# Shaping a nanobody against a GGDEF domain-containing protein

A tryptophan sits next to last in the target's chain, near a proline-bearing loop and its flanking helices. Together they form the site for this nanobody. The target is a GGDEF domain-containing protein from Nitrobacteraceae, possibly just one domain of it.

Target sequence: MNDLHAWLSQQHHGLRTFRTFQQKLETLGRDDPAQRGLCRLLSGLVGSYIEAFDEAPLPVEIAEGAYHRLLTLVESIDLNADAHRRLADINRVAESRLWR

Starting nanobody: EVQLVESGGRLVRTGGSLRLSCAASGFISSIQVIGWFRQAPGKEREVVAAIYPSFDVTWHADFVKGRFTISRDNAKNTVYLQMNSLKPEDTAVYYCAANVGPDGFKASHIDYWGQGTQVTVSS

Modelled complex:
């Protein structure tokens, strides 16, 4: 997750960034069973945003907001946490919205 | 449930101006995006402009930028489309549309449509 945050922090806020991020999540979850659940949850969050705005009006303010929300969320995740912190991270992702 | 009622469509001359209104009622606090589509004879509905209330931002299609302005009066729960410098190609039925769900503002994914108001621009 730290490498993924570092990559994300250098990107533009276009939909391509979110599609590439989702691909990286798929690879991470496939290669690391311990992270698979969180990767699937994050992928769902990102996927909902992509689906809402693919070929639809996307104001730059919403795009910038979604990018910064995702960046902040990914920064907050601790992959080495115990079960209690892992549950808190999962719940935080489950409660999150990128654009609404 | 949301109800949308358009008004203001009429015949105007090229270069003229017109303001359309869309009165929203019902569970309007659930609206995520509201705006305007248009459909010219023989064409598909196309998005013209939108407001995203929770972000307080607007969007306009490139073909109307500088000529049309979407706005909202929160006290009246009404969305307006100010149409200036009208051209014959702006002739269409104009529809108010709103989504309450997560889908984008696309004609195929609209939750609520108004009945439409005819705008005709004469040469």
């Amino acid at each position: 997750m730290n490498d993924l945050h570092a990559w994300l922090s250098q990107q533009h806020h276009g939909l391509r960034t979110f599609r590439t991020f989702q691909q990286k999540l798929e690879t991470l979850g496939r290669d690391d069973p311990a992270q698979r659940g969180l990767c699937r949850l994050l992928s769902g969050l990102v996927g909902s945003y992509i689906e809402a705005f693919d070929e639809a009006p996307l104001p730059v303010e919403i795009a910038e907001g979604a990018y910064h929300r995702l960046l902040t969320l990914v920064e907050s995740i601790d992959l080495n946490a115990d079960a209690h912190r892992r549950l808190a991270d999962i719940n935080r992702v489950a409660e999150s919205r990128l654009w609404r | 449930e949301v109800q949308l009622v358009e008004s203001g469509g009429r015949l105007v001359r090229t270069g003229g101006s017109l303001r359309l209104s869309c009165a929203a009622s019902g569970f309007i606090s659930s609206i995520q995006v509201i705006g305007w589509f248009r459909q010219a004879p023989g064409k598909e509905r196309e998005v013209v402009a939108a407001i995203y209330p929770s972000f307080d931002v607007t969007w306009h299609a490139d073909f109307v930028k500088g000529r049309f302005t979407i706005s909202r009066d929160n006290a009246k729960n009404t969305v307006y489309l100010q149409m200036n410098s009208l051209k014959p190609e702006d002739t269409a039925v104009y529809y108010c549309a709103a989504n309450v769900g997560p889908d984008g503002f696309k004609a195929s994914h609209i939750d609520y449509w108004g009945q439409g108001t005819q705008v005709t621009v004469s040469s």

Every structure and change in binding here is computed, not measured. Numbering runs sequentially along each chain, without an antibody scheme. Each candidate is built from the best design so far and compared with it.

## 1. Y52L

The binder's Y52, in CDR2, rests against target F53, P59 and I62 and hydrogen-bonds to the P57 backbone. What is the predicted effect of Y52L on binding? Strongly negative. No reliable pose emerges, but leucine probably cannot replace the ring's broad surface.

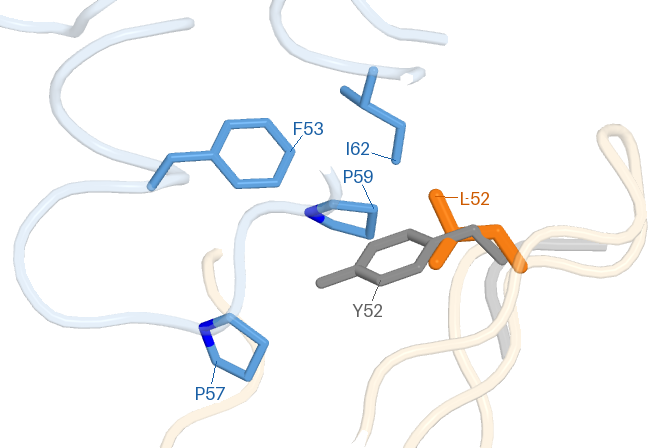
Y52L overlaid on the earlier pose, with the old side chain gray, the new one orange, and target F53, P57, P59 and I62 blue. Here and below, any dashes link polar atoms that lie close in one sampled model; some don't hold up in repeat predictions, and the text doesn't count them.

## 2. Q32F, Y52V, P102R

Binder Q32 grazes target R100, while binder P102 grazes target A52, W99 and R100. Does mutating both alongside Y52 improve or worsen predicted binding? It worsens it greatly. The placement is uncertain, and the missing ring is only one suspect.

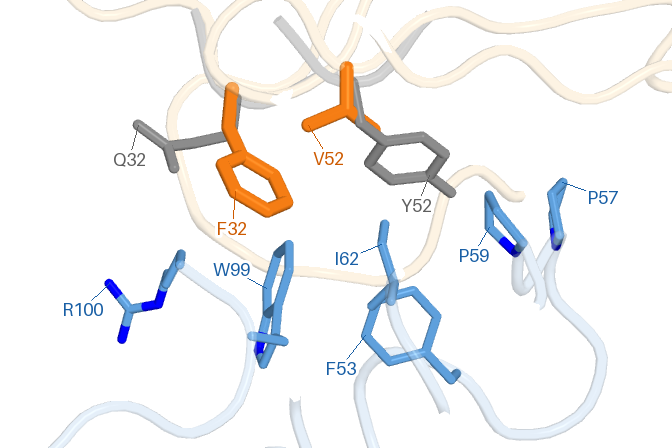
Y52V and Q32F overlaid on the earlier pose, near target F53, P59 and R100.

## 3. Y52L, K106N

K106, in the binder's CDR3, hydrogen-bonds to the backbone of target E51 and D54 and leans on A56. Is K106N tolerated together with Y52L? No, predicted affinity falls sharply, with no dependable structure. Y52L does that alone, so we learn little about asparagine.

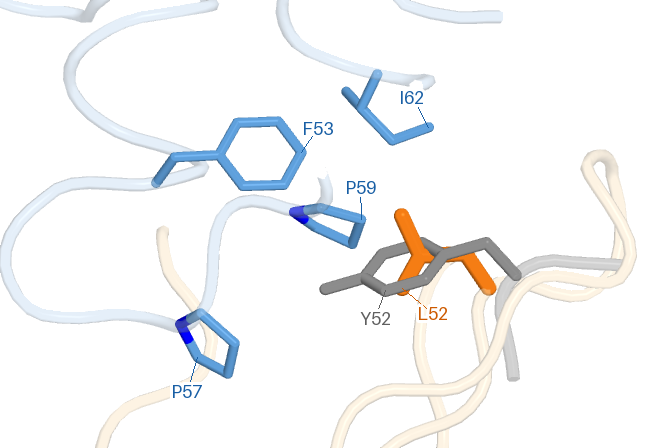
Y52L beside target F53, P57, P59 and I62.

## 4. F55Y, D103W

Binder F55, in CDR2, contacts target I62 and W99, and D103, in CDR3, skims target A52. How would these mutations change engagement? They strengthen it greatly in the prediction, and both carry forward.

Y55 keeps those contacts and adds a hydrogen bond to the target's W99 backbone, while W103 covers target E51 and A52. Either gain may outweigh the loosened hold of binder Y52 and F105 on target P57.

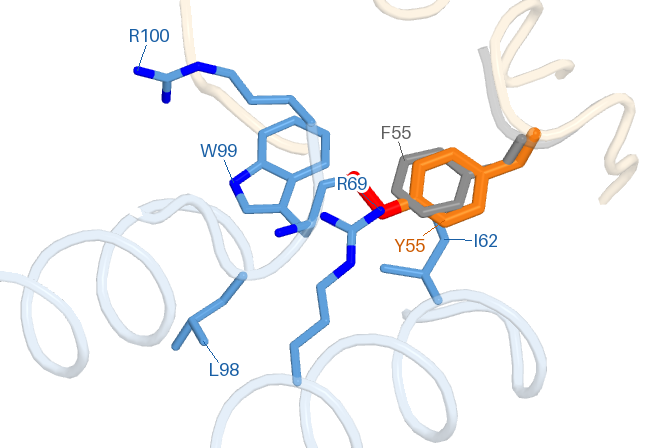
F55Y beside target I62, W99 and R100.

## 5. W59F, K106Y

Binder W59, in CDR2, lies across target P57 and P59. What is the effect of shrinking it while replacing the backbone-bonding K106? Very negative for predicted binding. No convincing pose results, and either reduced proline coverage or lost hydrogen bonds could be responsible.

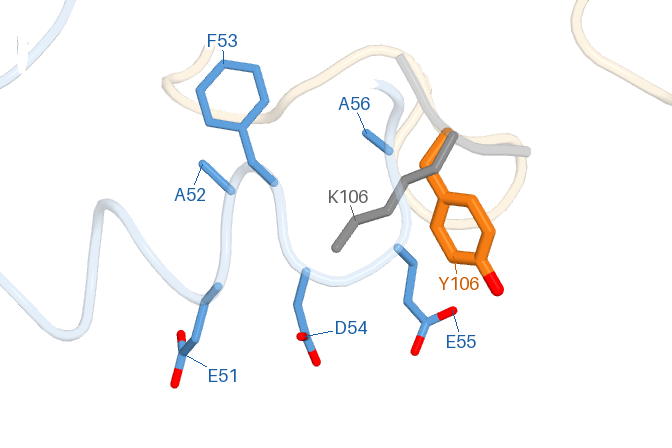
K106Y beside target E51, D54 and A56.

## 6. W59M, W103K, G104W

Binder G104 bonds backbone to backbone with target A52. Does enlarging it, while removing the tryptophans over the target's prolines and E51, help or hurt? It badly hurts predicted binding. The complex is unresolved, though a bulky residue plausibly crowds glycine's close approach.

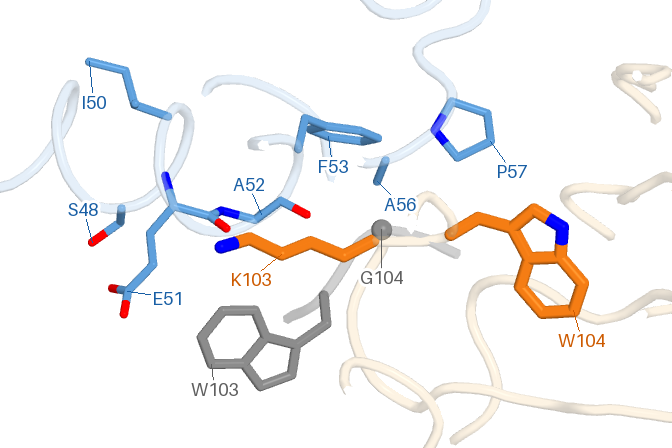
W103K and G104W overlaid on the earlier pose, near target E51, A52 and F53.

## 7. Y52A, Y55W

Binder Y52 now touches target F53, P59, I62 and W99, sharing the last two with Y55. Is changing both tolerated? No, much predicted affinity is lost, and the pose is unreliable. Alanine likely leaves a hollow, obscuring whatever tryptophan does.

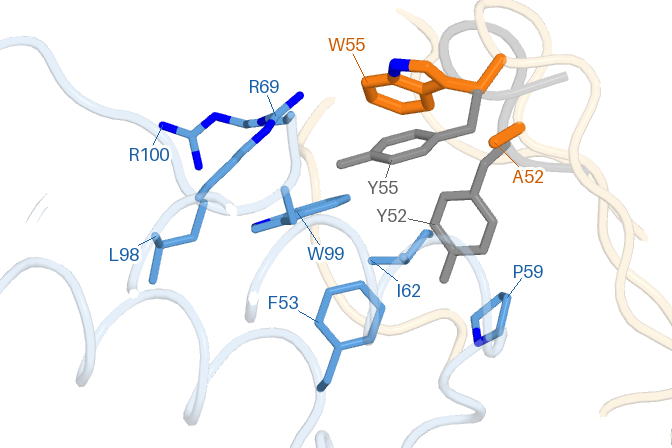
Y52A and Y55W overlaid on the earlier pose, near target F53, I62 and W99.

## 8. Y55E, P102T, K106Q

Binder Y55 and P102 rest on target W99 and R100 respectively, and binder K106 holds the target's backbone. How would these mutations change engagement? They are predicted to weaken it.

E55 hydrogen-bonds to target W99 but no longer lies against it, and T102 leaves target R100. Q106 keeps lysine's backbone bonds and adds one to target A52, so lost packing seems the likelier cause.

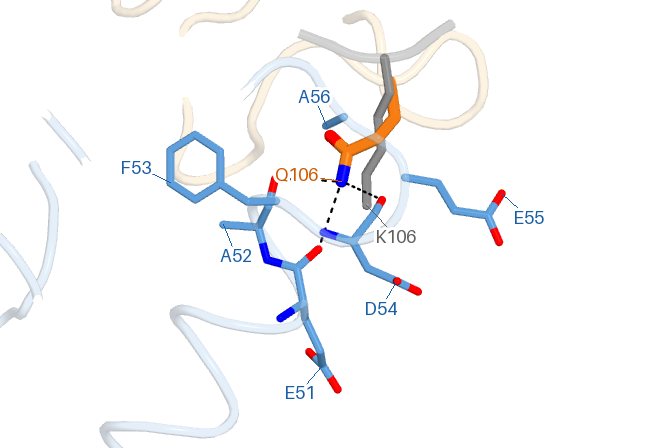
K106Q beside target E51, A52, D54 and A56.

## 9. Y55L, V57Y, W59L

Binder V57 touches target P59 and E61, between Y55 and W59 in CDR2. What is the effect of rewriting this stretch? Heavily negative for computed binding. L55 loses target W99, Y57 loses target E61, and L59 loses target P59. The leucines probably cover too little surface.

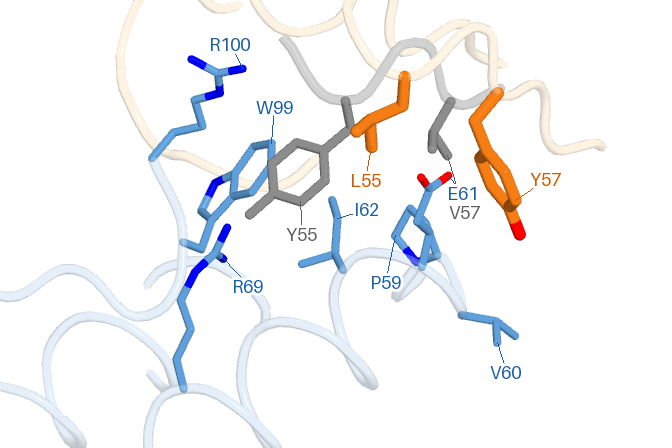
Y55L and V57Y beside target P59, E61, I62 and W99.

## 10. Y55K, K106Y

Does swapping the binder's tyrosine at target W99 with its lysine at target D54 improve or worsen binding? The prediction is far worse. There is no trustworthy pose to inspect, but each position presumably loses chemistry that suits it.

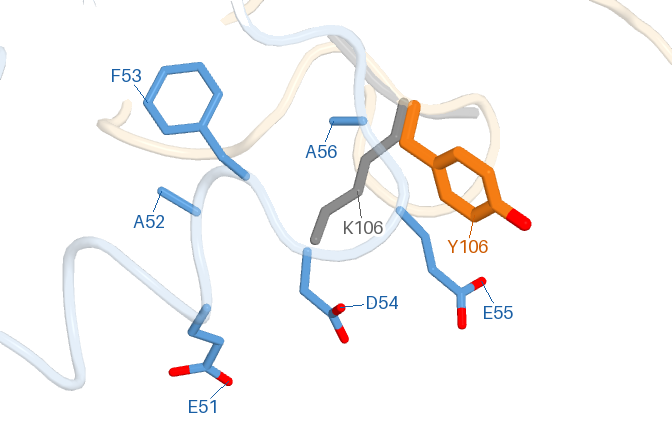
K106Y overlaid on the earlier pose, near target E51, D54 and A56.

## 11. Y52F, V57I, G104D

Binder Y52 and V57 share target P59, and G104 bonds to target A52. Are these mutations tolerated? No, expected affinity drops steeply and the placement is unclear. The first two changes are conservative, which casts suspicion on putting aspartate near an acidic stretch of the target.

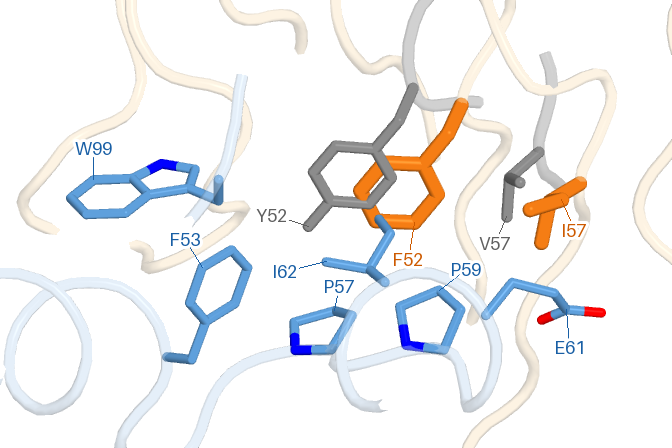
Y52F and V57I beside target P59, E61 and I62.

## 12. Y52F, G104L, F105V

Binder F105 only brushes target A56 and P57. How would mutating it with Y52 and G104 change engagement? It weakens modelled engagement severely, leaving no credible pose. Replacing G104 again accompanies a loss, although no candidate isolates it.

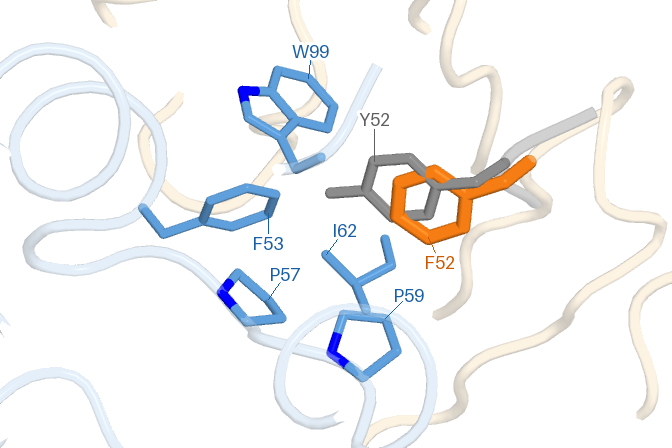
Y52F overlaid on the earlier pose, near target F53, P59 and I62.

## 13. V57A, N99S, K106R

Binder N99 has no steady target contact, unlike V57 at target P59 and K106 at target E51 and D54. What is the predicted effect of changing all three? Strongly negative.

A57 keeps its partners and S99 stays out of contact. R106 gains a salt bridge to target D54 but drops the E51 backbone bond. With other contacts appearing elsewhere, the interface does not readily explain so large a loss.

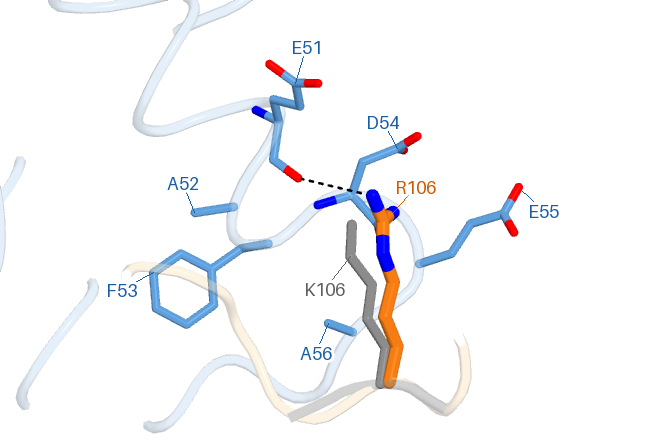
K106R beside target E51, D54 and A56.

## 14. Y52F

Binder Y52 sits among target F53, P59, I62 and W99. Does removing only its hydroxyl improve or worsen predicted binding? It improves it, and Y52F carries forward.

F52 keeps the same neighbors, binder P102 gains a backbone hydrogen bond to target W99, and F105 settles against target P57. The hydroxyl had already lost its bond to the target, so this greasy patch may prefer a plain ring. The losses in candidates 11 and 12 probably involve their other mutations.

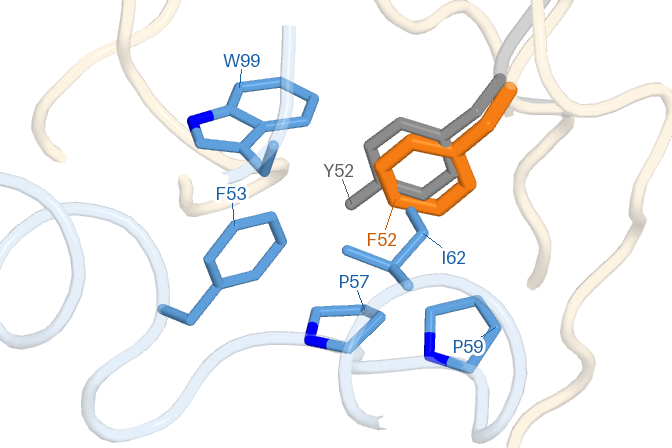
Y52F beside target F53, P59, I62 and W99.

## 15. P102G, W103Y

Binder P102 bonds to target W99, and W103 covers target E51 and A52. Is replacing both tolerated? Yes, with predicted affinity about unchanged, so the best design so far stays. Y103 adds a hydrogen bond to target E51, perhaps offsetting the one G102 loses.

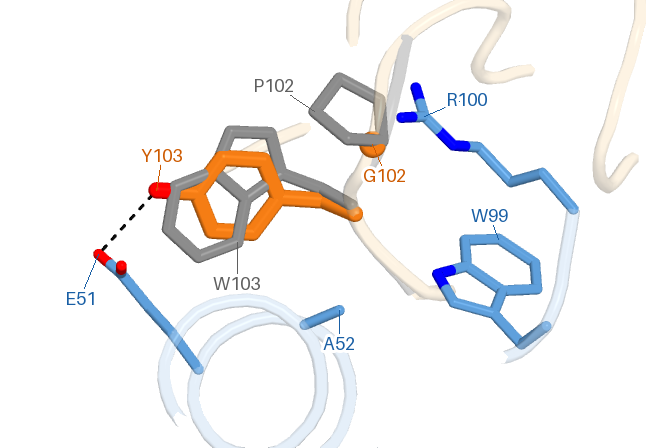
P102G and W103Y beside target E51, A52 and W99.

## 16. I28T, W103P, H109R

Binder I28, in CDR1, and H109, in CDR3, lack steady target contacts. How would changing them, along with W103 at target E51, affect engagement? It strengthens predicted engagement, and all three carry forward.

P103 nestles against target F53 and W99, R109 forms a salt bridge with target E51, and T28 stays uninvolved. Binder Q32, S54 and Y55 now hydrogen-bond to target R100, while F52 releases target F53 and W99, and Y55 loses its W99 bond. The new polar contacts may drive the gain, but no single mutation can be credited.

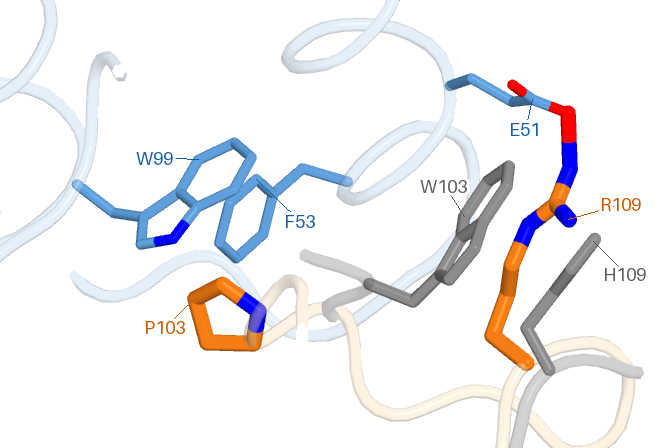
W103P and H109R near target E51, F53 and W99, with the old binder overlaid on the new pose.

## 17. S54D, Y55F

Binder S54 and Y55 both touch and hydrogen-bond to target R100. What is the effect of replacing them? Sharply negative for predicted binding. The new aspartate hardly reaches R100, F55 retains only target I62, and binder Q32 loses its bond too. The network around R100 appears to unravel.

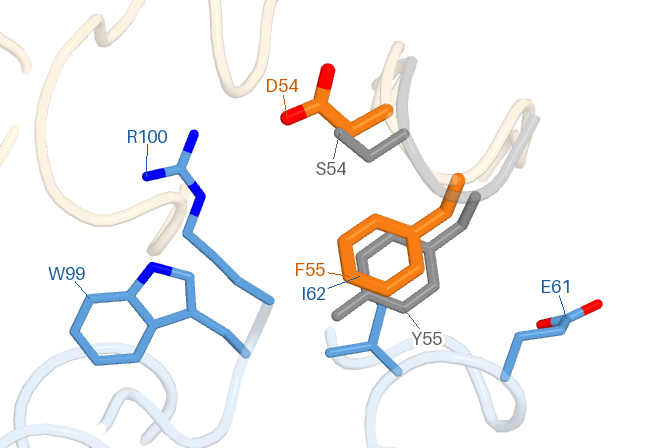
S54D and Y55F beside target E61, I62 and R100.

## 18. F52Y, S54G, Y55F

Binder F52 contacts target P59 and I62. Does restoring its hydroxyl, while changing the same two partners of target R100, help or hurt? It hurts predicted binding. Y52 keeps its contacts and F55 meets target I62 and W99, but binder positions 32, 54 and 55 all release R100, the likely cost.

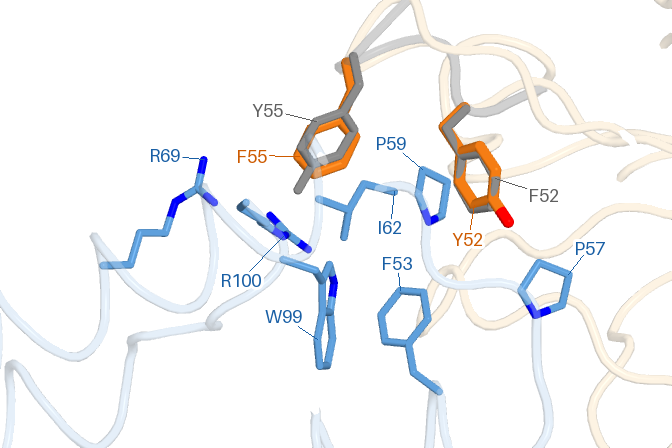
F52Y and Y55F beside target P59, I62, W99 and R100.

## 19. Q32N, F52L

Binder Q32 bonds to the target's R100 backbone, and F52 spans target P59 and I62. Are smaller side chains tolerated? No, predicted affinity falls a long way. N32 loses the bond, L52 loses target P59, and binder F105 slips off target P57. Both replacements probably lack reach.

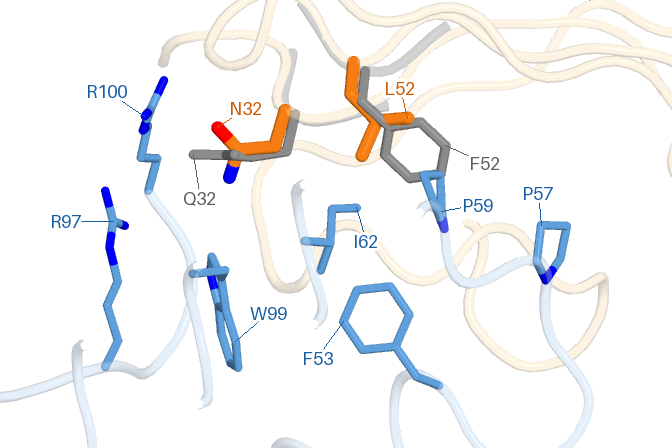
Q32N and F52L beside target P59, I62 and R100.

## What this target wants

Candidate 16 is the best overall, predicted to bind far better than the start. It carries I28T, Y52F, F55Y, D103P and H109R.

Final sequence: EVQLVESGGRLVRTGGSLRLSCAASGFTSSIQVIGWFRQAPGKEREVVAAIFPSYDVTWHADFVKGRFTISRDNAKNTVYLQMNSLKPEDTAVYYCAANVGPPGFKASRIDYWGQGTQVTVSS

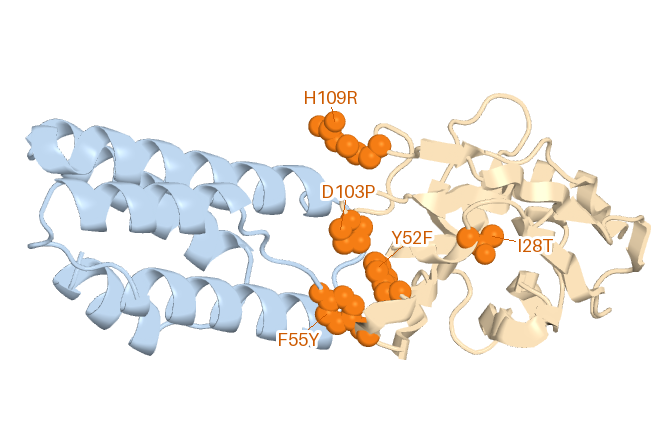
The final complex, with the target pale blue, the binder pale orange, and side chains that differ from the start as orange spheres.

The predictions favor an aromatic CDR2 over target P57, P59 and I62: phenylalanine at 52, tyrosine at 55 and tryptophan at 59, supported by V57 and framework V47. They also favor hydrogen bonds from binder Q32, S54 and Y55 to target R100.

In CDR3, the favored design has lysine at 106 reaching the backbone of target E51 and D54, and arginine at 109 pairing with E51. Position 103 looks more permissive, with tryptophan, tyrosine and proline all appearing in well-ranked designs.

The clearest thing to avoid is an aliphatic residue at binder position 52. The predictions also discourage losing the rings at 55 and 59, replacing G104 or loosening the hold on target R100, though that evidence comes from combined mutations.